Q: The target is a transposase zinc-ribbon domain-containing protein from Coprobacillaceae.

Target sequence: MNKNNYSLYRLMNIYMNDSLAGIRFFYNIKWPQGFVCEECGSSHYIYDEDNRCFICAHCGHKEDLLAHTVFSECLDNPNSLVLGLYLCLTSKRRVTQKELAQLVTIPTKSAAILIKNTEMIDECNIQEDIIKKMFEVTENPLLKNVSYSNKNESNRAIIPTKAG

Starting minibinder: QILPEEPFETFAENFPGLARKLYDYARNGVDLEDLIEEIKEEIRESPDVSDDDKEESIEALDEILESA

Predicted complex (target, then binder):
Amino acid sequence: MNKNNYSLYRLMNIYMNDSLAGIRFFYNIKWPQGFVCEECGSSHYIYDEDNRCFICAHCGHKEDLLAHTVFSECLDNPNSLVLGLYLCLTSKRRVTQKELAQLVTIPTKSAAILIKNTEMIDECNIQEDIIKKMFEVTENPLLKNVSYSNKNESNRAIIPTKAG
Amino acid sequence: QILPEEPFETFAENFPGLARKLYDYARNGVDLEDLIEEIKEEIRESPDVSDDDKEESIEALDEILESA
Repeated sequence: MNKNNYSLYRLMNIYMNDSLAGIRFFYNIKWPQGFVCEECGSSHYIYDEDNRCFICAHCGHKEDLLAHTVFSECLDNPNSLVLGLYLCLTSKRRVTQKELAQLVTIPTKSAAILIKNTEMIDECNIQEDIIKKMFEVTENPLLKNVSYSNKNESNRAIIPTKAG
Repeated sequence: QILPEEPFETFAENFPGLARKLYDYARNGVDLEDLIEEIKEEIRESPDVSDDDKEESIEALDEILESA
């Protein structure tokens, strides 16, 4: 593993300065070949940032970003979840639920989910792959070039197709 | 870069929460001198951190100030 490429400083440069970075991280994990609607199979979507959900452009089915993951009950900003996940994977000291919740500004329930999930990951290869994906969000422009639907249409832009 | 990476990371490895606070102030363009002195006091009072790690972190914070 090349540890010189990963640091909390570089993670903060990404996740504290780009509101979409956490969304890209979870998107890339959930749909490594691109969005696929679970109801109709379409690859076309509109992202609703206010509700953290992907809306199928073909059939209108809505799927929360974290649905069908261990984080489905976490209602937090995805960027905060990635920061918390990174700290759990890399901290040399065990972090309590209360400490983690305060560190990244999330509810203690969400912090407990992060800690439990990372404790179940014993293998360095899996941990390294997860961390690698956290930094790949700046190297994969799929969501970076995709405009988002917003209920206030003034911020809306056209979403290009992302066939997986 | 808004902060010198190496001393920031040295500090962040021991005090990631305080590092997040420092980063947030720096990216908002706030003068860091008073904040860093406040952080040093919190470091000195921290439980469960070795004196060597505290000293290393304080030295890193001084380096950050000198680069400002």

A: All structures and binding effects discussed here are computed predictions, and none has been measured.

Q: The first step swaps I2A, E5R and F8L into the binder. I2 hydrogen-bonds through its backbone to target Y9, E5 lies against Y9 and forms a salt bridge with R10, and F8 rests on Y9 and M12. How does predicted affinity change?

A: It falls sharply, and no reliable bound structure emerges. Putting arginine beside target R10 may turn attraction into repulsion, though the swaps cannot be separated. The starting design remains the parent sequence, the best so far, on which each step builds.

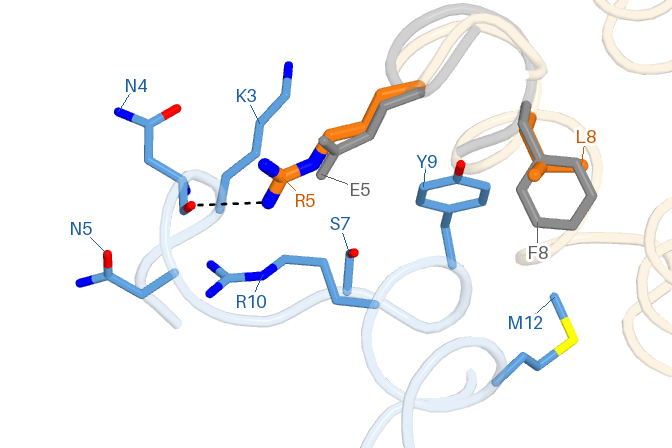
E5R and F8L near target Y9, R10 and M12, with old side chains gray, new ones orange and target residues blue. These views use one predicted model apiece and draw its polar contacts as dashes; the discussion ignores those that don't recur across predictions.

Q: Take N14Y, P16G and R20V. N14 has no lasting contact, and P16 grazes target L8, L87 and L103. R20 lies against target M12, M16 and V104 and hydrogen-bonds to the backbone of L103 and V104. Is the modelled association less stable?

A: Yes, much less, with no clear binding mode. Glycine and valine both favor helices poorly and might loosen the binder's second helix, but neither is isolated here.

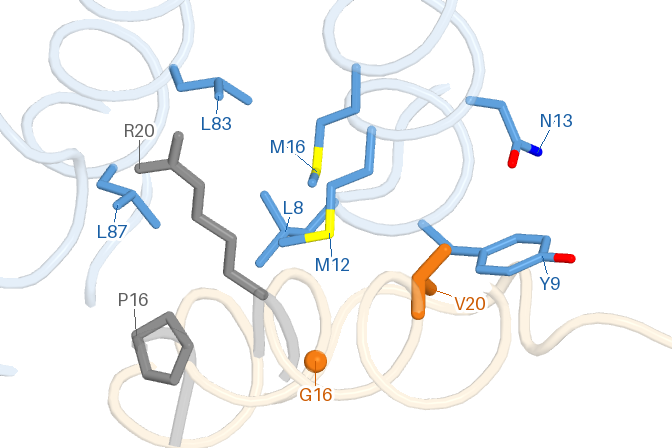
R20V and P16G overlaid on the parent pose, near target L8, M12, M16 and L87.

Q: Consider E9A, E13D and R20L. Besides R20's contacts, E9 sits against target S7 and L8 and hydrogen-bonds to the backbone of L8 and Y9, while E13 brushes K92. Which way does predicted affinity shift?

A: Downward. Binder A9 and D13 make no lasting contact, L20 touches target M12 and L103, and binder I2 loses its bond to Y9. Losing E9's backbone bonds is one plausible cause, since alanine cannot replace them.

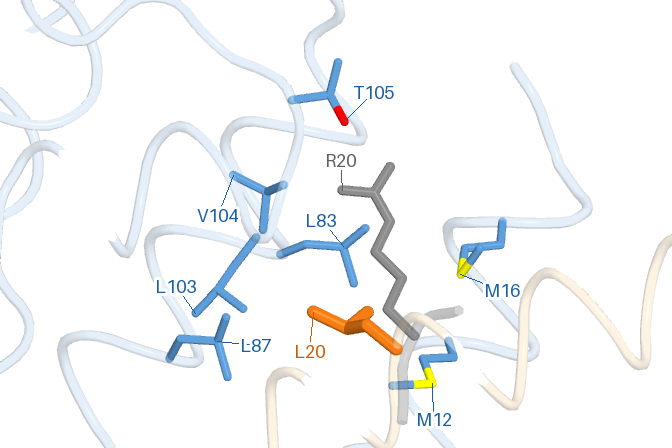
R20L among target M12, M16, L103 and V104.

Q: Would R20Y, Y23E and R27P be predicted to mature affinity? Along with R20, this replaces Y23, which lies across target Y9, M12, N13 and M16 and hydrogen-bonds to N13 and N17, and R27, which touches M16 and bonds to its backbone.

A: No, they erode it severely, leaving no trustworthy pose. Removing a broad aromatic contact and putting proline in a helix could each be costly.

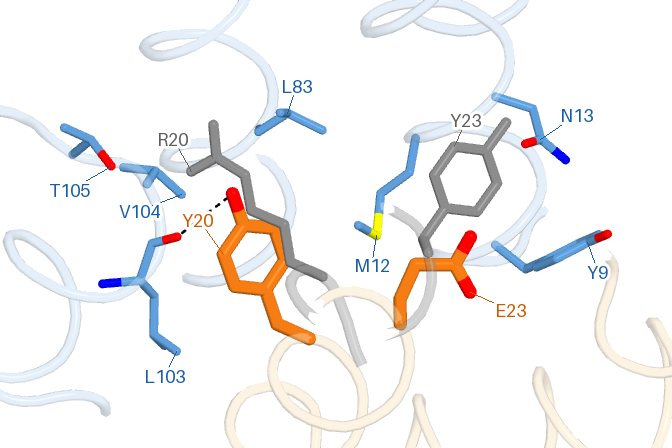
R20Y and Y23E near target Y9, M12, N13 and L103.

Q: Binder A12 only grazes target L8. What is predicted for A12V?

A: Decline, and a steep one. The complex no longer takes a dependable shape. Valine's branched side chain may crowd this spot or strain the first helix.

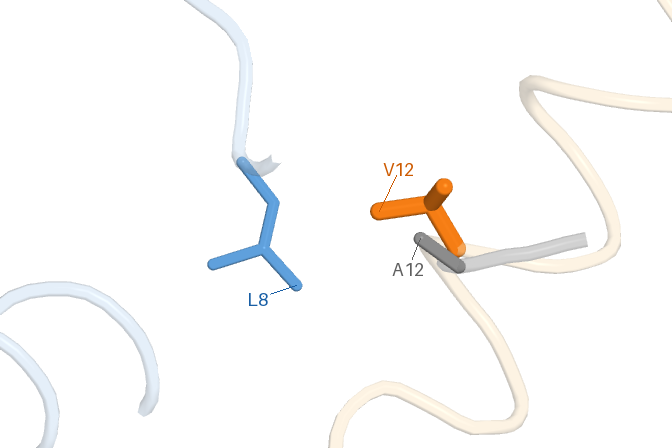
A12V overlaid on the parent pose, beside target L8.

Q: What is the expected effect of R20I alone, replacing the arginine that touches target M12, M16 and V104 and bonds to the L103 and V104 backbone?

A: About none, so the parent sequence stays. I20 settles against target L8 and M12, while binder L3 loses its packing on Y9 and Y23 its bond to N17. Arginine's hydrogen bonds seem dispensable here, perhaps offset by nonpolar contact.

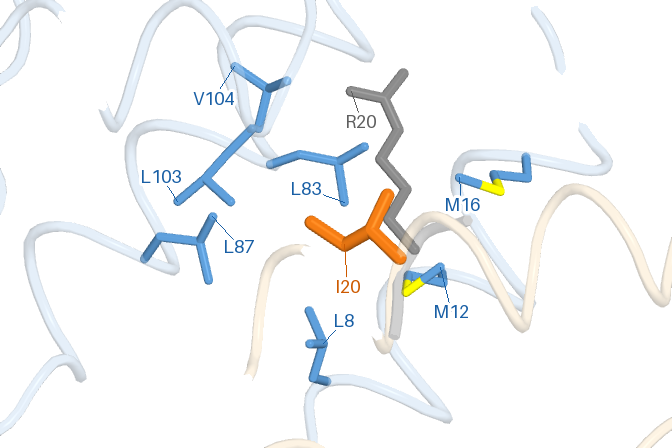
R20I among target L8, M12, M16 and L103.

Q: E55, in the binder's fourth helix, has no lasting target contact. How does E55D change predicted affinity?

A: It raises it greatly, and this becomes the parent sequence. D55 makes no lasting contact either, so its contacts do not explain the gain.

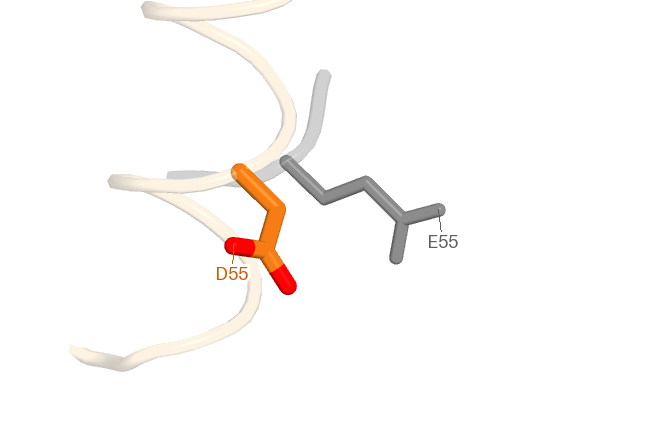
E55D, with no target residue near enough to be drawn.

Q: Next come A12V, N14Y and L35I. In this parent sequence, A12 rests on target L8, N14's backbone bonds to target R93, and L35 has no lasting contact. Is the modelled association less stable?

A: Yes, far less, without a convincing pose. A12V was very damaging alone and may be enough to account for this.

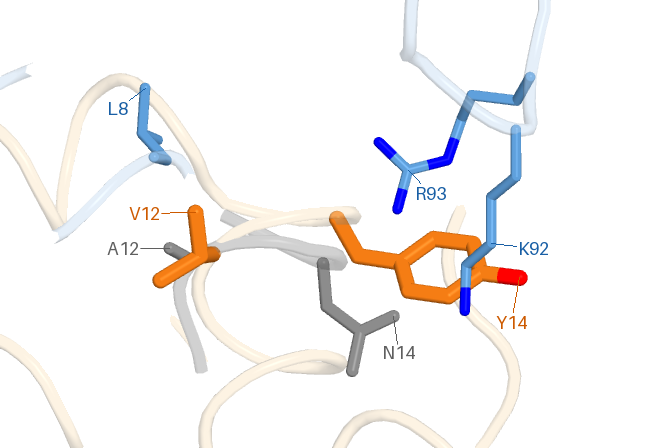
N14Y and A12V overlaid on the parent pose, near target L8, K92 and R93.

Q: Y23 covers target Y9, M12, N13 and M16 and bonds to N13 and N17. Predict the direction in which Y23N shifts affinity.

A: Steeply downward in the model, with no reliable placement on the target. Asparagine can hydrogen-bond, but probably lacks the reach and flat surface to stand in for the ring.

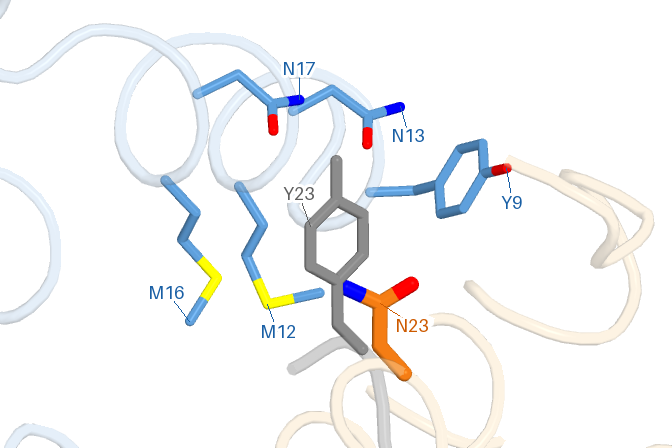
Y23N beside target Y9, M12, N13, M16 and N17.

Q: Would A12V, N14Q and R20K be predicted to mature affinity? A12 touches target L8, N14's backbone bonds to R93, and R20 now lies against M12 and M16.

A: No, they erode it badly, and the binding mode is uncertain. With A12V present again, little can be inferred about the glutamine or lysine.

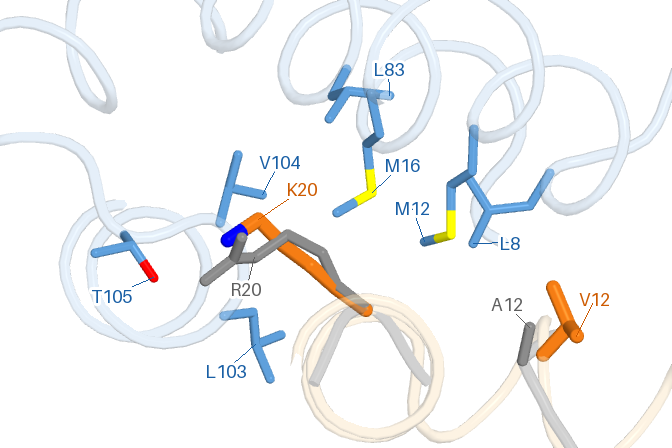
R20K and A12V overlaid on the parent pose, near target L8, M12 and M16.

Q: P16 rests on target L87, A19 grazes M12, and R27 touches M16 and bonds to its backbone. What is predicted for P16A, A19N and R27S?

A: Decline, a large one, with no dependable complex. Serine is probably too short to replace R27, and asparagine may suit the nonpolar surroundings of target M12 poorly, but the blame cannot be divided.

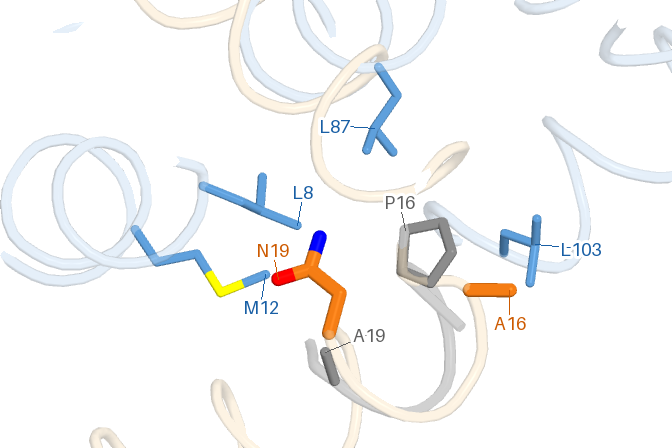
P16A and A19N overlaid on the parent pose, near target L8, M12 and L87.

Q: What is the expected effect of N14Y, I39L and D52E? N14's backbone bonds to target R93, and the other two have no lasting contact.

A: They are expected to enhance binding, and all three join E55D in the parent sequence. Y14 keeps the backbone bond, while L39 and E52 make no lasting contact. These contacts explain no gain, and no swap can be credited alone. Still, N14Y appeared in earlier losing steps, which shows how companions can obscure an acceptable swap.

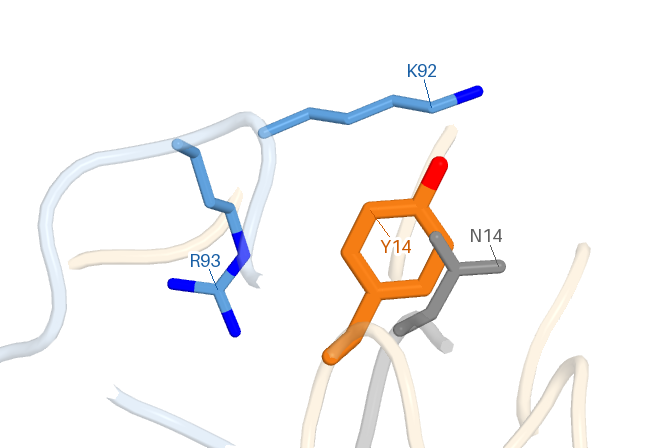
N14Y beside target K92 and R93.

Q: F8 nestles against target Y9 and M12. How does F8H change predicted affinity?

A: It lowers it greatly, and no firm pose is found. Histidine keeps a ring, but a smaller, more polar one, which probably fits this hydrophobic patch less well.

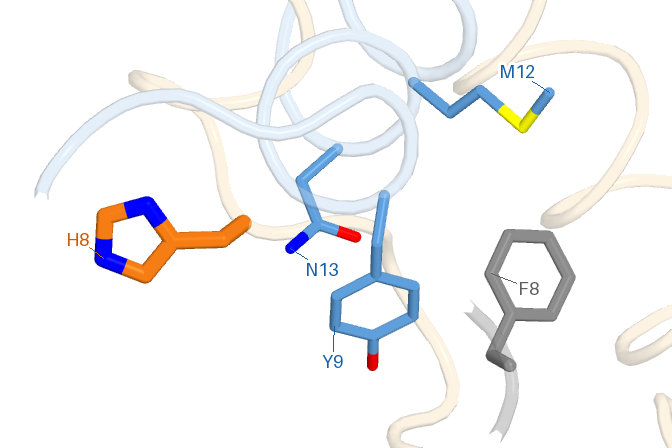
F8H overlaid on the parent pose, beside target Y9, M12 and N13.

Q: Y23 still spans target Y9, M12, N13 and M16, bonding to N13 and N17. Does Y23D make the modelled association less stable?

A: Yes, much less, again without a credible pose. Aspartate adds a charge beside methionines, but neutral asparagine also fared badly, so the missing ring is the likelier shared cause.

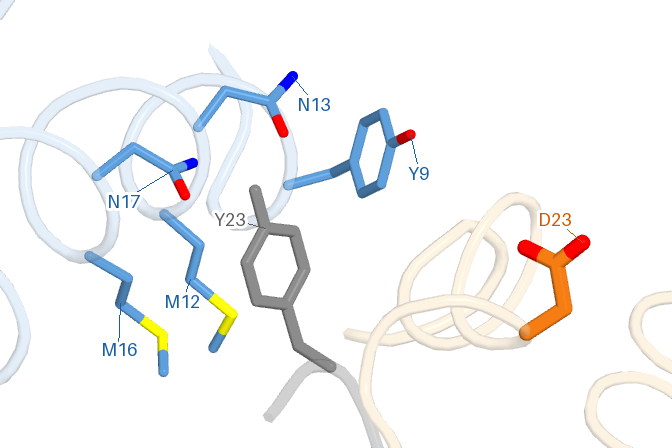
Y23D overlaid on the parent pose, near target Y9, M12, N13, M16 and N17.

Q: Take Q1S, R20K and D24F. Q1 touches target Y9, and D24 touches M16. R20 now contacts target M12, M16, L83 and L103, bonding to S80 and the L103 backbone. Which way does predicted affinity shift?

A: Far downward, with the bound arrangement unresolved. Lysine may not reproduce arginine's bonds, but isoleucine was tolerated earlier without them, so the bulky F24 or the shortened S1 could equally be responsible.

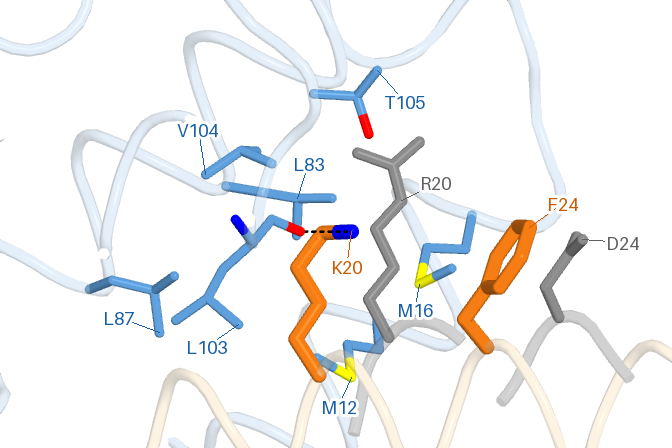
R20K and D24F near target M12, M16, L83 and L103.

Q: G17 lightly brushes target E99, Q102 and L103. Would G17N be predicted to mature affinity?

A: No, it erodes it greatly. N17 presses on target L103, binder E13 gains packing and a salt bridge with K92, and binder Y23 gains a bond to the N13 backbone. However, R20 loses its S80 bond and its packing on L103. A side chain at position 17 may disturb the close fit, and the added contacts do not compensate.

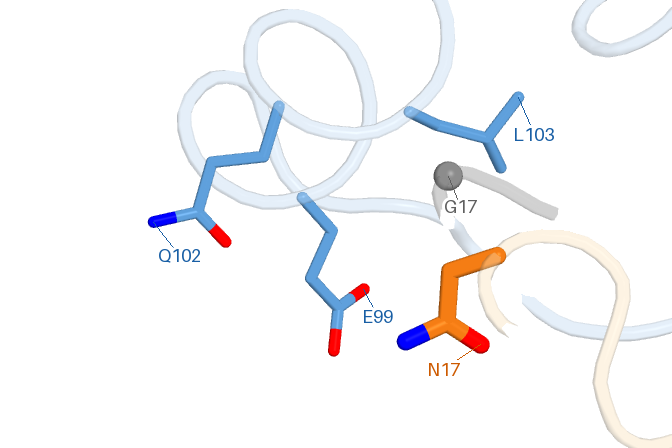
G17N beside target E99, Q102 and L103.

Q: What is predicted for E5P, F8M and R20M? E5 touches target Y9, bonds to S7 and pairs with R10. F8 rests on Y9 and M12, and R20 reaches M12, M16, S80, L83 and L103.

A: Decline, a large one. The binder shifts, and P5 and M8 touch only target Y9. M20 spreads over target L8, M12, L83, L87, L103 and V104. Binder A12 and E9 gain packing on L8 and Y9 respectively, but E9 loses its hold on S7 and L8. The lost polar anchors of the first helix may outweigh the broader nonpolar contact.

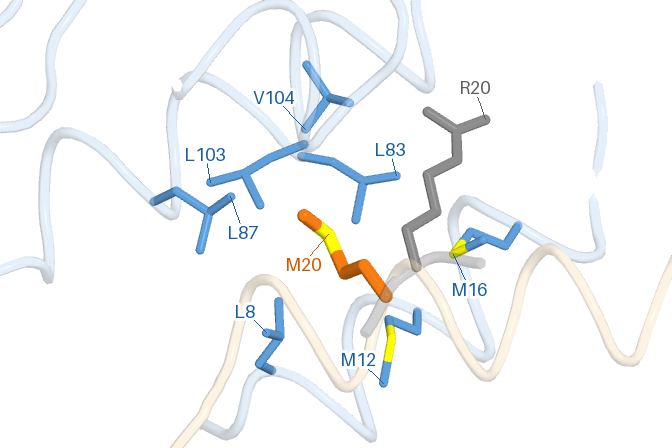
R20M among target L8, M12, L83, L87, L103 and V104.

Q: What is the expected effect of E5I alone, replacing the glutamate that lies against target Y9, bonds to S7 and forms the R10 salt bridge?

A: It is expected to diminish binding greatly, and no reliable complex appears. Isoleucine supplies neither charge nor side-chain hydrogen bonds. Arginine and proline here also belonged to losing designs, consistent with a need for the acid.

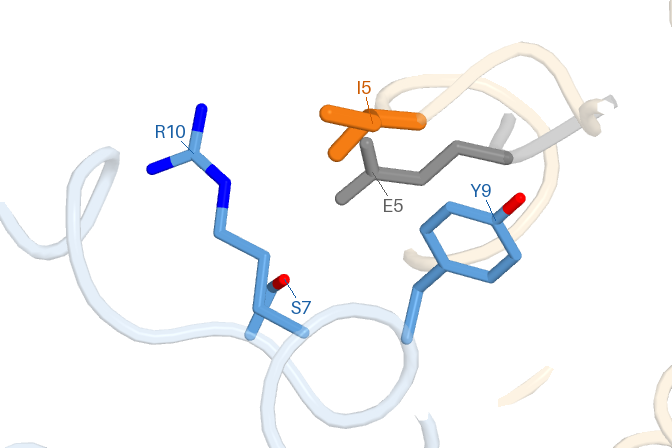
E5I beside target S7, Y9 and R10.

Q: Which design is best overall?

A: The one carrying N14Y, I39L, D52E and E55D. Its interface is confidently modelled, and it is predicted to bind far better than the start, although its swaps add no lasting side-chain contact of their own.

Final sequence: QILPEEPFETFAEYFPGLARKLYDYARNGVDLEDLIEELKEEIRESPDVSDEDKDESIEALDEILESA

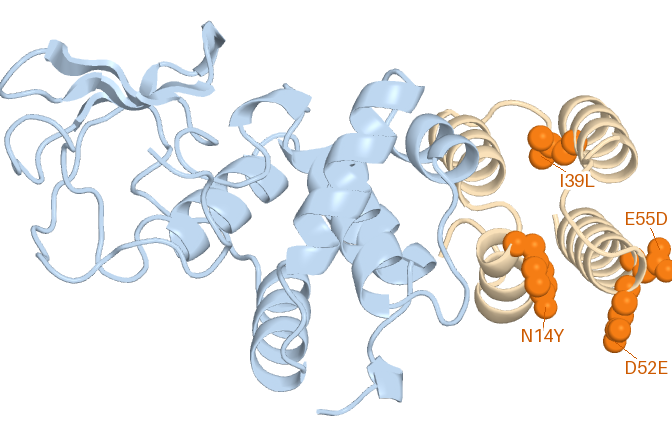
The final complex, with the target pale blue, the binder pale orange and side chains that differ from the start as orange spheres.

Q: What does this target want from a binder?

A: The predictions favor covering target Y9, M12 and M16 with large rings: phenylalanine at binder position 8 and tyrosine at 23, whose hydroxyl can also reach the neighboring asparagines. They favor glutamate at 5 to pair with target R10. On weaker evidence from combined swaps, they favor glutamate at 9 for the backbone of target L8 and Y9, and arginine at 27 for M16.

Binder position 20 faces a largely nonpolar patch and accepted isoleucine in place of arginine in the starting design. Positions 12 and 17 appear to need their small alanine and glycine. The retained swaps lie at the interface's edge or away from it, and why they help is unexplained. The predictions argue against making the rings smaller and more polar, removing the acid at 5, or adding bulk at 12 or 17.